# Nanobody mutations against a Halomonas ankyrin repeat protein

The target is an ankyrin repeat domain-containing protein from Halomonas sp. FME63.

Target sequence: MTRSYTATDFFQGPQLAMAEAIERNDMEVLRQGAEHGIDLHARGDRQITLMWFALLQENTDAIRTLVELGVH

Starting nanobody, numbered sequentially along the chain: QVQLQESGGGLVEAGGSLRLSCLGSGLVSSLFERGWFRQAPGKEREFVASIRISSGSTNYADSVKGRFTISRDNAKNTVYLQMSSLKPEDTAVYYCAGLATSGRGVWGQGTQVTVSS

Predicted complex (target, then binder):
Amino acid sequence: MTRSYTATDFFQGPQLAMAEAIERNDMEVLRQGAEHGIDLHARGDRQITLMWFALLQENTDAIRTLVELGVH
Amino acid sequence: QVQLQESGGGLVEAGGSLRLSCLGSGLVSSLFERGWFRQAPGKEREFVASIRISSGSTNYADSVKGRFTISRDNAKNTVYLQMSSLKPEDTAVYYCAGLATSGRGVWGQGTQVTVSS
């Protein structure tokens, strides 16, 4: 039985919305978050970042989008 | 592309030390951050440590802070995890990981660390 990693396992507040966008592969929400000053470098529970969460989701589009937005 | 291979796992007594290595091959220079995760039987994979390749800046899970040290040797394309003051709860498969500027992420295959009391 394989456990899926979910946004609510790690994030709260505005970072939760960003992580949920990664789950559904909605890159426009990530871009809008950056534009509106949401801290995309913030660490969630267990010191996870949105970048590492995107890796746990195996979401290449999200990793690339975060890099483009300056998260690297 | 990029491949990662862990080594250095094994059986060690509580209180002991062990150093894990993560050798990169292929386009390793594309990785901007590398790190370690671990997974105990029946548990989710959890973050252990990371290092930003450009700055050398590190981060650690609270459970290992002060006991584990991540480091890099860019000439050898290798990232290390020095583990000290090991506890039975550190028993897990340890995976190294990398994040590339292209958006590709990569995992190693894992190395077993078993800490006996």
């Amino acid at each position: 039985m394989t456990r899926s990693y979910t946004a609510t396992d790690f994030f709260q507040g505005p970072q939760l919305a960003m992580a949920e966008a990664i789950e559904r592969n909605d890159m426009e929400v990530l871009r809008q978050g950056a534009e509106h000053g949401i801290d995309l470098h913030a660490r969630g529970d267990r010191q996870i970042t949105l970048m590492w969460f995107a890796l746990l989701q195996e979401n290449t589009d999200a990793i690339r989008t975060l890099v483009e937005l300056g998260v690297h | 592309q990029v491949q990662l291979q862990e080594s250095g796992g094994g059986l060690v007594e509580a209180g002991g030390s062990l150093r894990l290595s993560c050798l990169g091959s292929g386009l390793v220079s594309s990785l901007f951050e590398r790190g370690w995760f671990r997974q105990a039987p029946g548990k989710e994979r959890e973050f252990v440590a990371s290092i930003r390749i450009s700055s050398g800046s590190t981060n650690y899970a609270d459970s290992v802070k002060g006991r584990f040290t991540i480091s890099r040797d860019n000439a050898k394309n290798t990232v290390y995890l020095q583990m000290s003051s090991l506890k039975p709860e550190d028993t897990a498969v340890y995976y190294c990981a990398g994040l590339a500027t292209s958006g590709r992420g990569v995992w190693g295959q894992g190395t077993q660390v078993t800490v006996s009391s």

All structures and binding outcomes here are computed predictions, not measurements.

## Variant 1: F32Y and L99K

What happens when the binder's CDR1 takes F32Y and its CDR3 takes L99K?

Prediction: A large loss. In the starting design, binder F32 rests against target M51, V67 and H72, and binder L99 against target M51, W52, L55 and I63. The variant cannot be placed reliably. A charged lysine probably suits this hydrophobic patch poorly, but the two mutations are not tested separately.

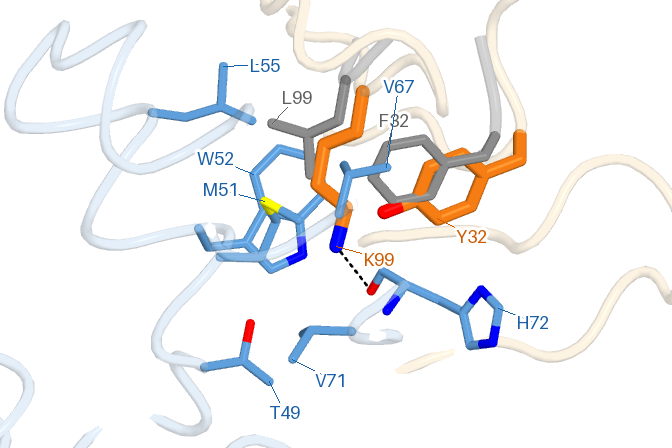
F32Y and L99K near target M51, W52, L55, V67 and H72, with old side chains gray, new ones orange and target residues blue. Dashes in these pictures mark polar contacts in a single prediction; the text goes by what most predictions agree on, which may be fewer bonds.

## Variant 2: A97V

How does A97V in the binder's CDR3 fare?

Prediction: Essentially no change. Alanine contacts target W52, and valine also reaches L55. Gains and losses elsewhere may cancel: binder F47 picks up target W52, for example, but binder F37 and F47 leave target I48. The starting sequence remains the working design.

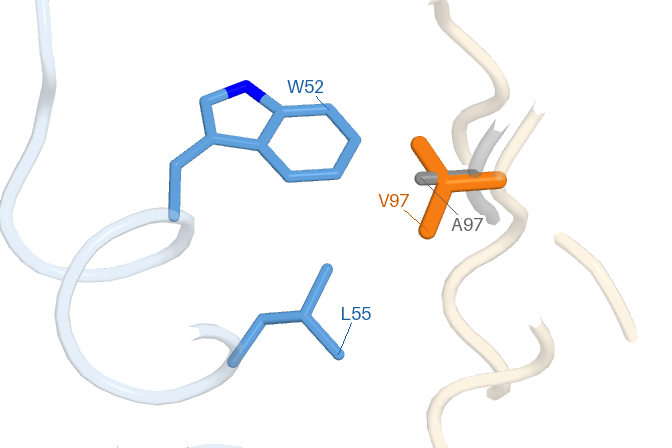
A97V beside target W52 and L55.

## Variant 3: G105A

What does adding a methyl group to the binder's CDR3 with G105A do?

Prediction: The calculation strongly disfavors it. Glycine grazes target L55 and I63, whereas the alanine variant has no dependable binding pose. The site may lack room for a side chain, or the loop may need glycine's backbone freedom.

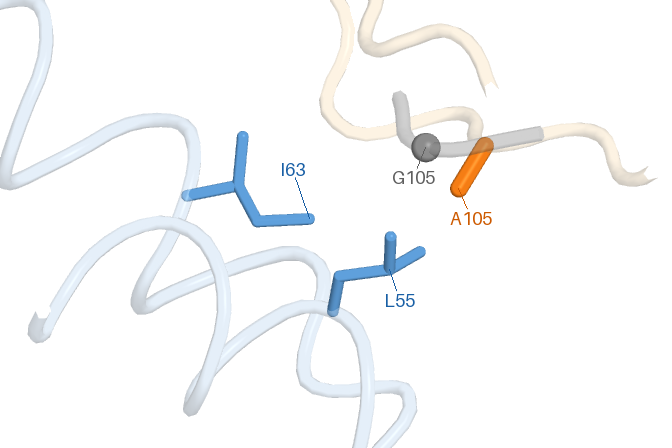
G105A near target L55 and I63.

## Variant 4: E33D and G35Y

What follows from pairing E33D and G35Y in the binder's CDR1?

Prediction: Together they bring a large loss. Binder E33 lies against target W52, which binder G35 just brushes. After mutation, the binding arrangement is uncertain. The shorter acid could lose reach or the tyrosine could crowd W52, and this variant cannot distinguish the two.

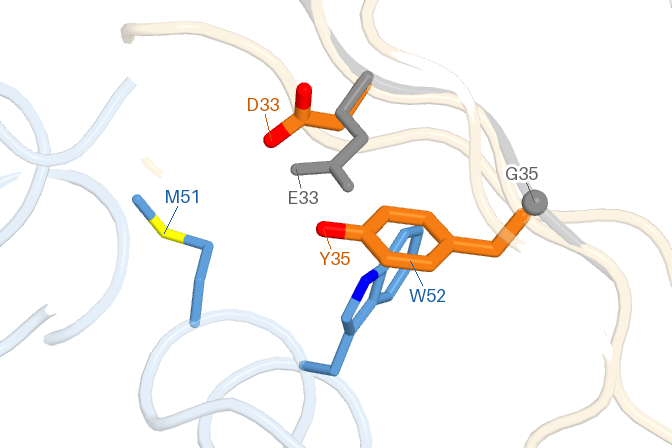
E33D and G35Y near target M51 and W52, with the variant laid onto the earlier design's pose.

## Variant 5: R52K

Does it matter which basic residue the binder's CDR2 carries, as in R52K?

Prediction: Lysine gives a clear gain. Arginine lies against target H72 and hydrogen-bonds to its backbone, while lysine hardly reaches it. Binder E44 also loses its salt bridge to target R46, so the contacts do not explain the improvement. R52K enters the working design.

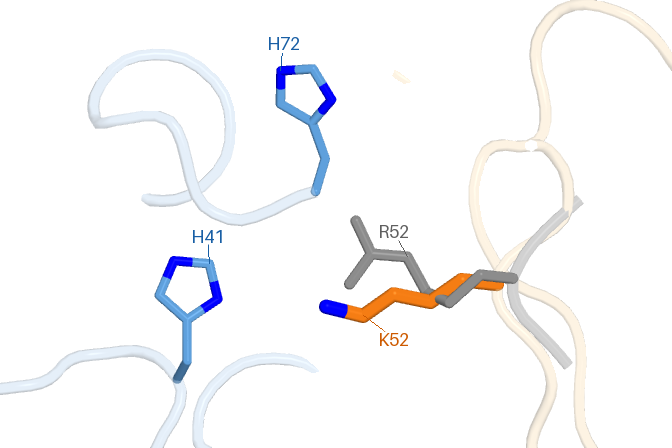
R52K near target H41 and H72.

## Variant 6: E33K

What is the effect of reversing a charge in the binder's CDR1 with E33K?

Prediction: It is heavily disfavored. In the working design, glutamate contacts and hydrogen-bonds to target W52. Lysine still touches W52, but bonds to the target H72 backbone instead. The pose shifts, separating binder N59 from target R43 and Q47, and binder A97 from target W52. Glutamate may help set the binder's orientation.

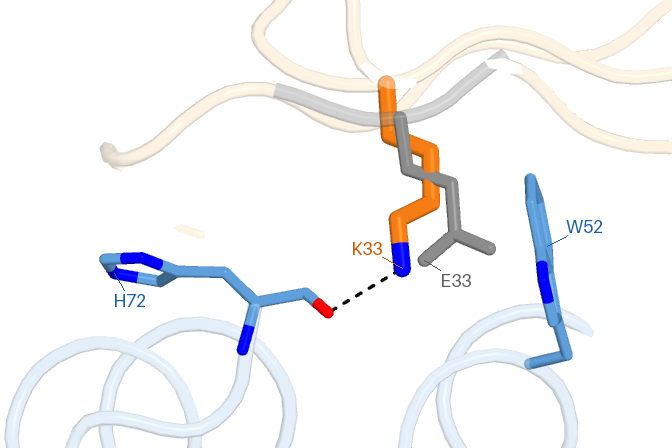
E33K with target W52 and H72.

## Variant 7: L99A

How does the binder respond to L99A in CDR3?

Prediction: With a large loss. Leucine spans target M51, W52, L55 and I63, but alanine reaches only M51. Trimming the side chain likely leaves this hydrophobic helical surface poorly covered.

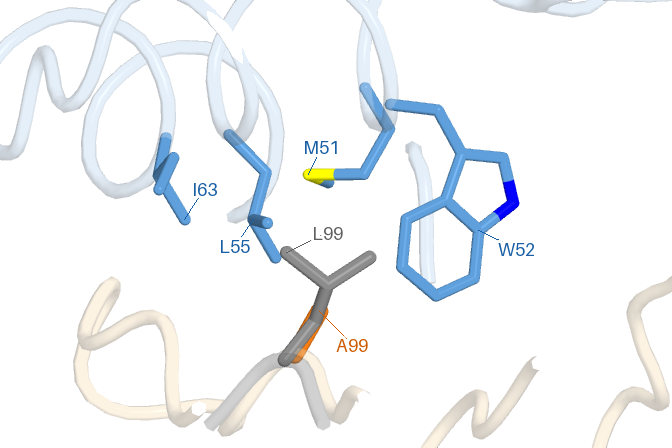
L99A with target M51, W52, L55 and I63.

## Variant 8: R34I

What comes of replacing a charged residue in the binder's CDR1 with a hydrophobic one through R34I?

Prediction: The calculation favors it. Both side chains are only marginally in contact with target W52. Binder F47 regains target I48, while binder N59 loses hydrogen bonds to target R43 and Q47. The benefit may be indirect, perhaps through the way CDR1 sits. The working design now carries R52K and R34I.

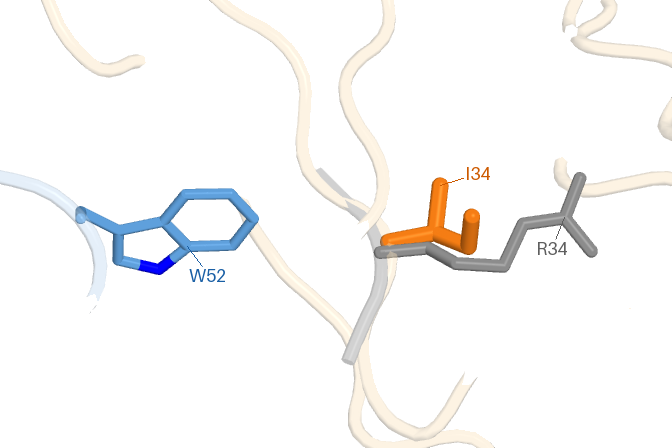
R34I near target W52.

## Variant 9: F32R

How does F32R in the binder's CDR1 compare with the working design?

Prediction: It produces a large loss. Phenylalanine covers target M51, V67 and H72. Arginine keeps H72 and hydrogen-bonds to the target backbone at V71 and H72, but gives up M51 and V67. The new polar bonds apparently cannot replace the ring's nonpolar packing.

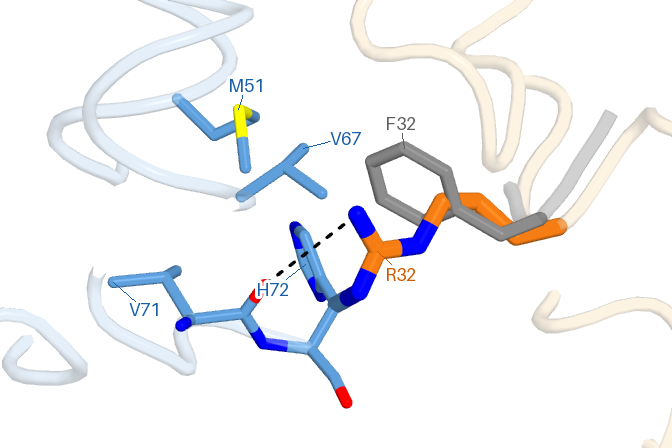
F32R with target M51, V67, V71 and H72.

## Variant 10: E33V

What if the binder's CDR1 trades an acid for a small hydrophobic residue with E33V?

Prediction: The variant is strongly disfavored. Valine touches target W52 just as glutamate does, and binder F47 gains contact with it too, so lost packing is no explanation. Together with E33K, this suggests that glutamate's negative charge or ability to accept hydrogen bonds matters.

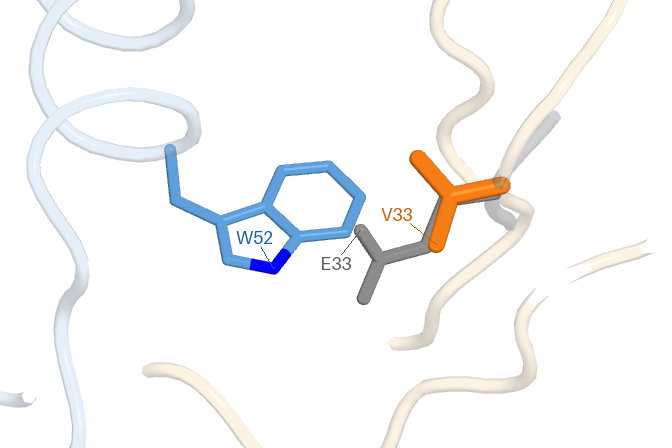
E33V beside target W52.

## Variant 11: S50M and L99V

What results from S50M in the binder's CDR2 together with L99V in CDR3?

Prediction: A large loss. Methionine contacts target W52, as serine does. Valine keeps target M51 and W52 but falls short of L55 and I63, and binder S102 loses its backbone hydrogen bond to target R64. The shortened reach echoes L99A, although S50M may also contribute.

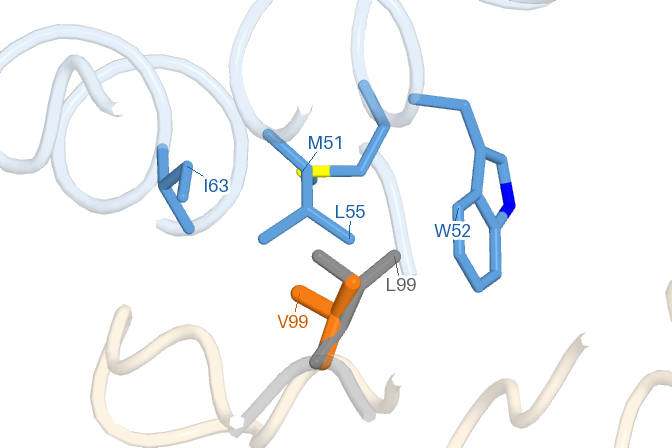
L99V with target M51, W52, L55 and I63.

## Variant 12: N59T and A100S

How do N59T in the binder's CDR2 and A100S in CDR3 fare together?

Prediction: The pair yields a clear gain. Asparagine rests against target R43, whereas threonine also hydrogen-bonds to it and touches target Q47. Binder A100 skims target I63 and V67, and serine skims only V67. Binder L99 loses target I63, and binder S102 loses its bond to target R64. Threonine's fit against the polar loop plausibly outweighs these losses, but neither mutation is isolated. Both join the working design.

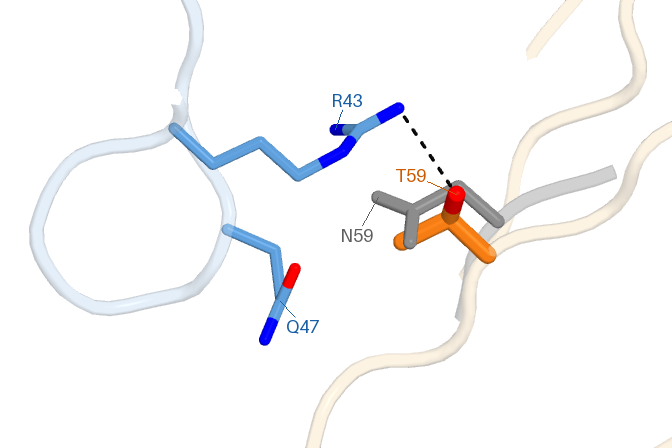
N59T beside target R43 and Q47.

## Variant 13: G103L

What does introducing a bulky side chain into the binder's CDR3 with G103L do?

Prediction: It brings a loss. Glycine lightly touches target T60, I63, R64 and V67, but leucine makes no consistent contact with the target. Glycine may allow a loop shape that stays close to this helix.

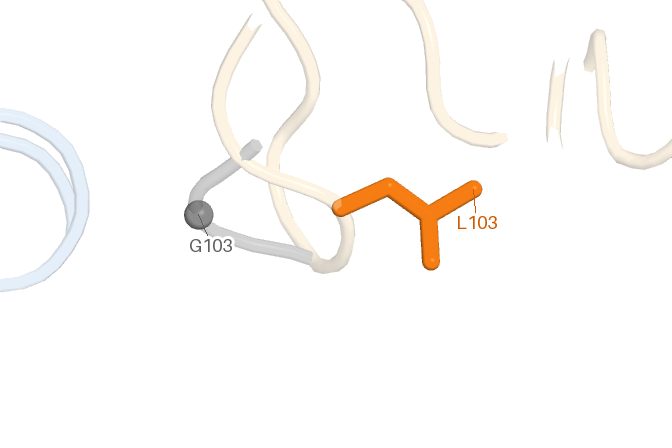
G103L with the old binder laid onto the new pose, where no target residue is close enough to be drawn.

## Variant 14: F32I

How does swapping an aromatic residue for an aliphatic one with F32I affect the binder's CDR1?

Prediction: The calculation disfavors the swap. In the current working design, phenylalanine contacts target M51 and H72, while isoleucine retains only H72. Hydrophobicity alone seems insufficient without the ring's reach and shape.

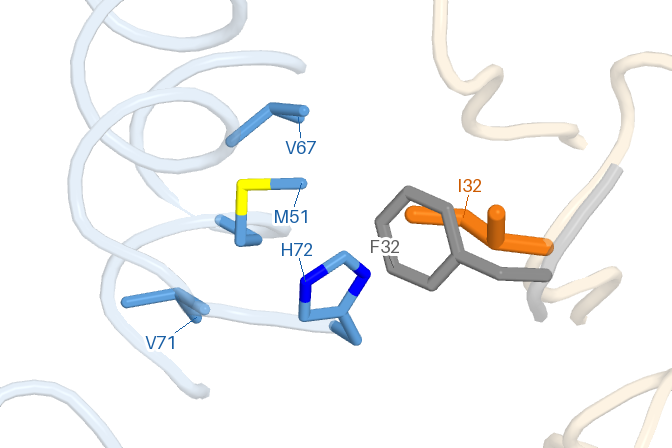
F32I with target M51, V67, V71 and H72.

## Variant 15: A97V and T101A

What happens when A97V is combined with T101A in the binder's CDR3?

Prediction: A clear loss. Valine again adds target L55 to alanine's contact with W52. Binder T101 brushes target V67 and H72, and its replacement only V67. Since A97V is neutral in the starting design, T101A is a suspect, but the background has changed and the cause remains open.

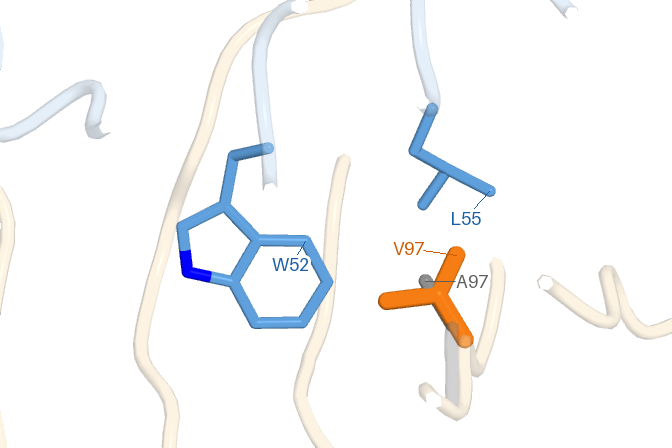
A97V near target W52 and L55.

## Variant 16: F32D

What is the outcome of placing an acid in the binder's CDR1 with F32D?

Prediction: It is disfavored. Aspartate loses phenylalanine's contact with target M51 and scarcely meets H72, although binder K52 gains a hydrogen bond to the target H72 backbone. As with arginine and isoleucine at this position, losing M51 is a likely cost.

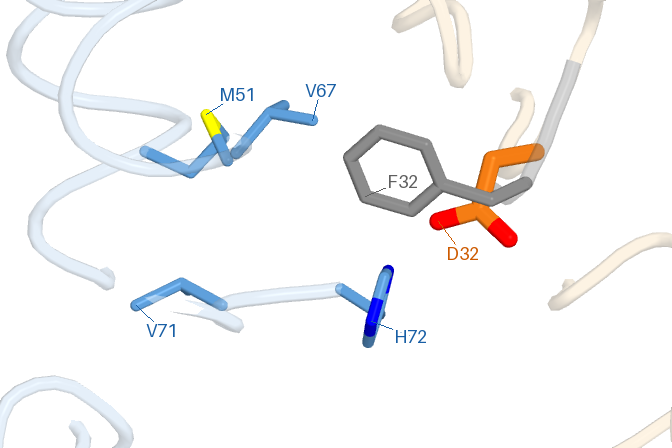
F32D with target M51, V67, V71 and H72.

## Variant 17: G105R

How does G105R in the binder's CDR3 turn out?

Prediction: The loss is large. Glycine sits lightly against target L55 and I63. With arginine, the binder adopts a different pose, and the new residue forms a salt bridge with target E20 while lying near the like charge of target R24. Taken with G105A, this suggests that the original pose needs glycine here.

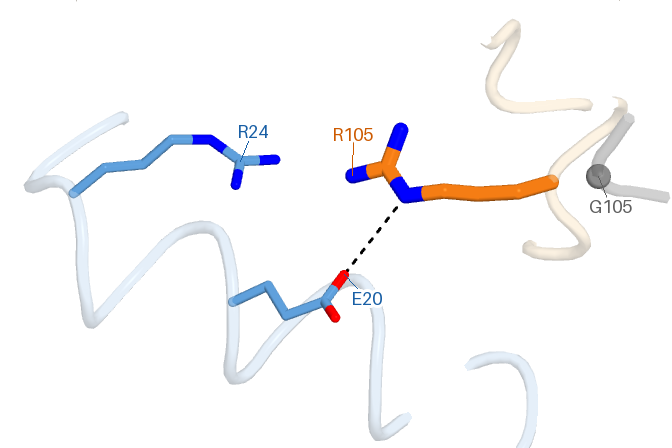
G105R near target E20 and R24, with the old binder laid onto the new pose.

## The final design

The best design carries R34I, R52K, N59T and A100S. It shows a large predicted gain over the start, and its interface is modeled with confidence.

Final sequence: QVQLQESGGGLVEAGGSLRLSCLGSGLVSSLFEIGWFRQAPGKEREFVASIKISSGSTTYADSVKGRFTISRDNAKNTVYLQMSSLKPEDTAVYYCAGLSTSGRGVWGQGTQVTVSS

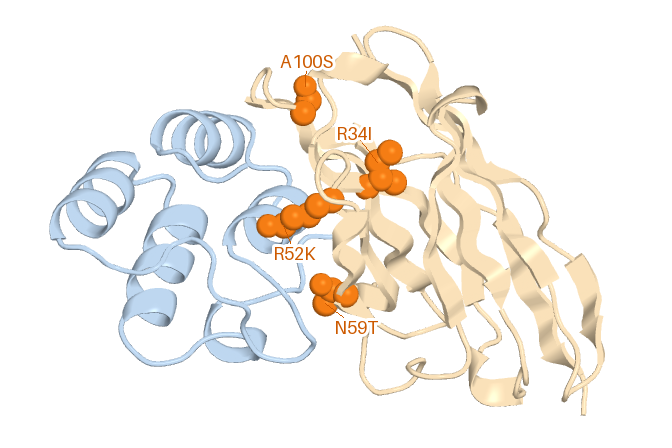
The final complex, with the target pale blue, the binder pale orange and side chains that differ from the start as orange spheres.

## What this target wants from a binder

The predictions favor hydrophobic coverage of target M51, W52, L55 and L56. Binder position 99 is best served by leucine, which reaches M51, W52 and L55, and position 32 by phenylalanine, which spans target M51 and H72. The binder's framework aromatics F37, F47 and W107 together cover target I48, W52, L55 and L56, while its E44 and R45 meet target Y5. These framework positions are untested by mutation.

At the polar edge, the calculation favors glutamate at binder position 33, which touches target W52 and forms a salt bridge with target R43 in the final model. Binder T59 also engages R43, though its predicted benefit is shared with S100. Lysine at binder position 52 and isoleucine at 34 are favored over arginine, for reasons the contacts leave unclear.

The predictions argue against shortening binder L99, removing the ring of F32, replacing E33 with a basic or hydrophobic residue, or adding side chains at G103 and G105. A new hydrogen bond or salt bridge is no assurance of a predicted gain when it comes at the expense of nonpolar packing or the binding pose.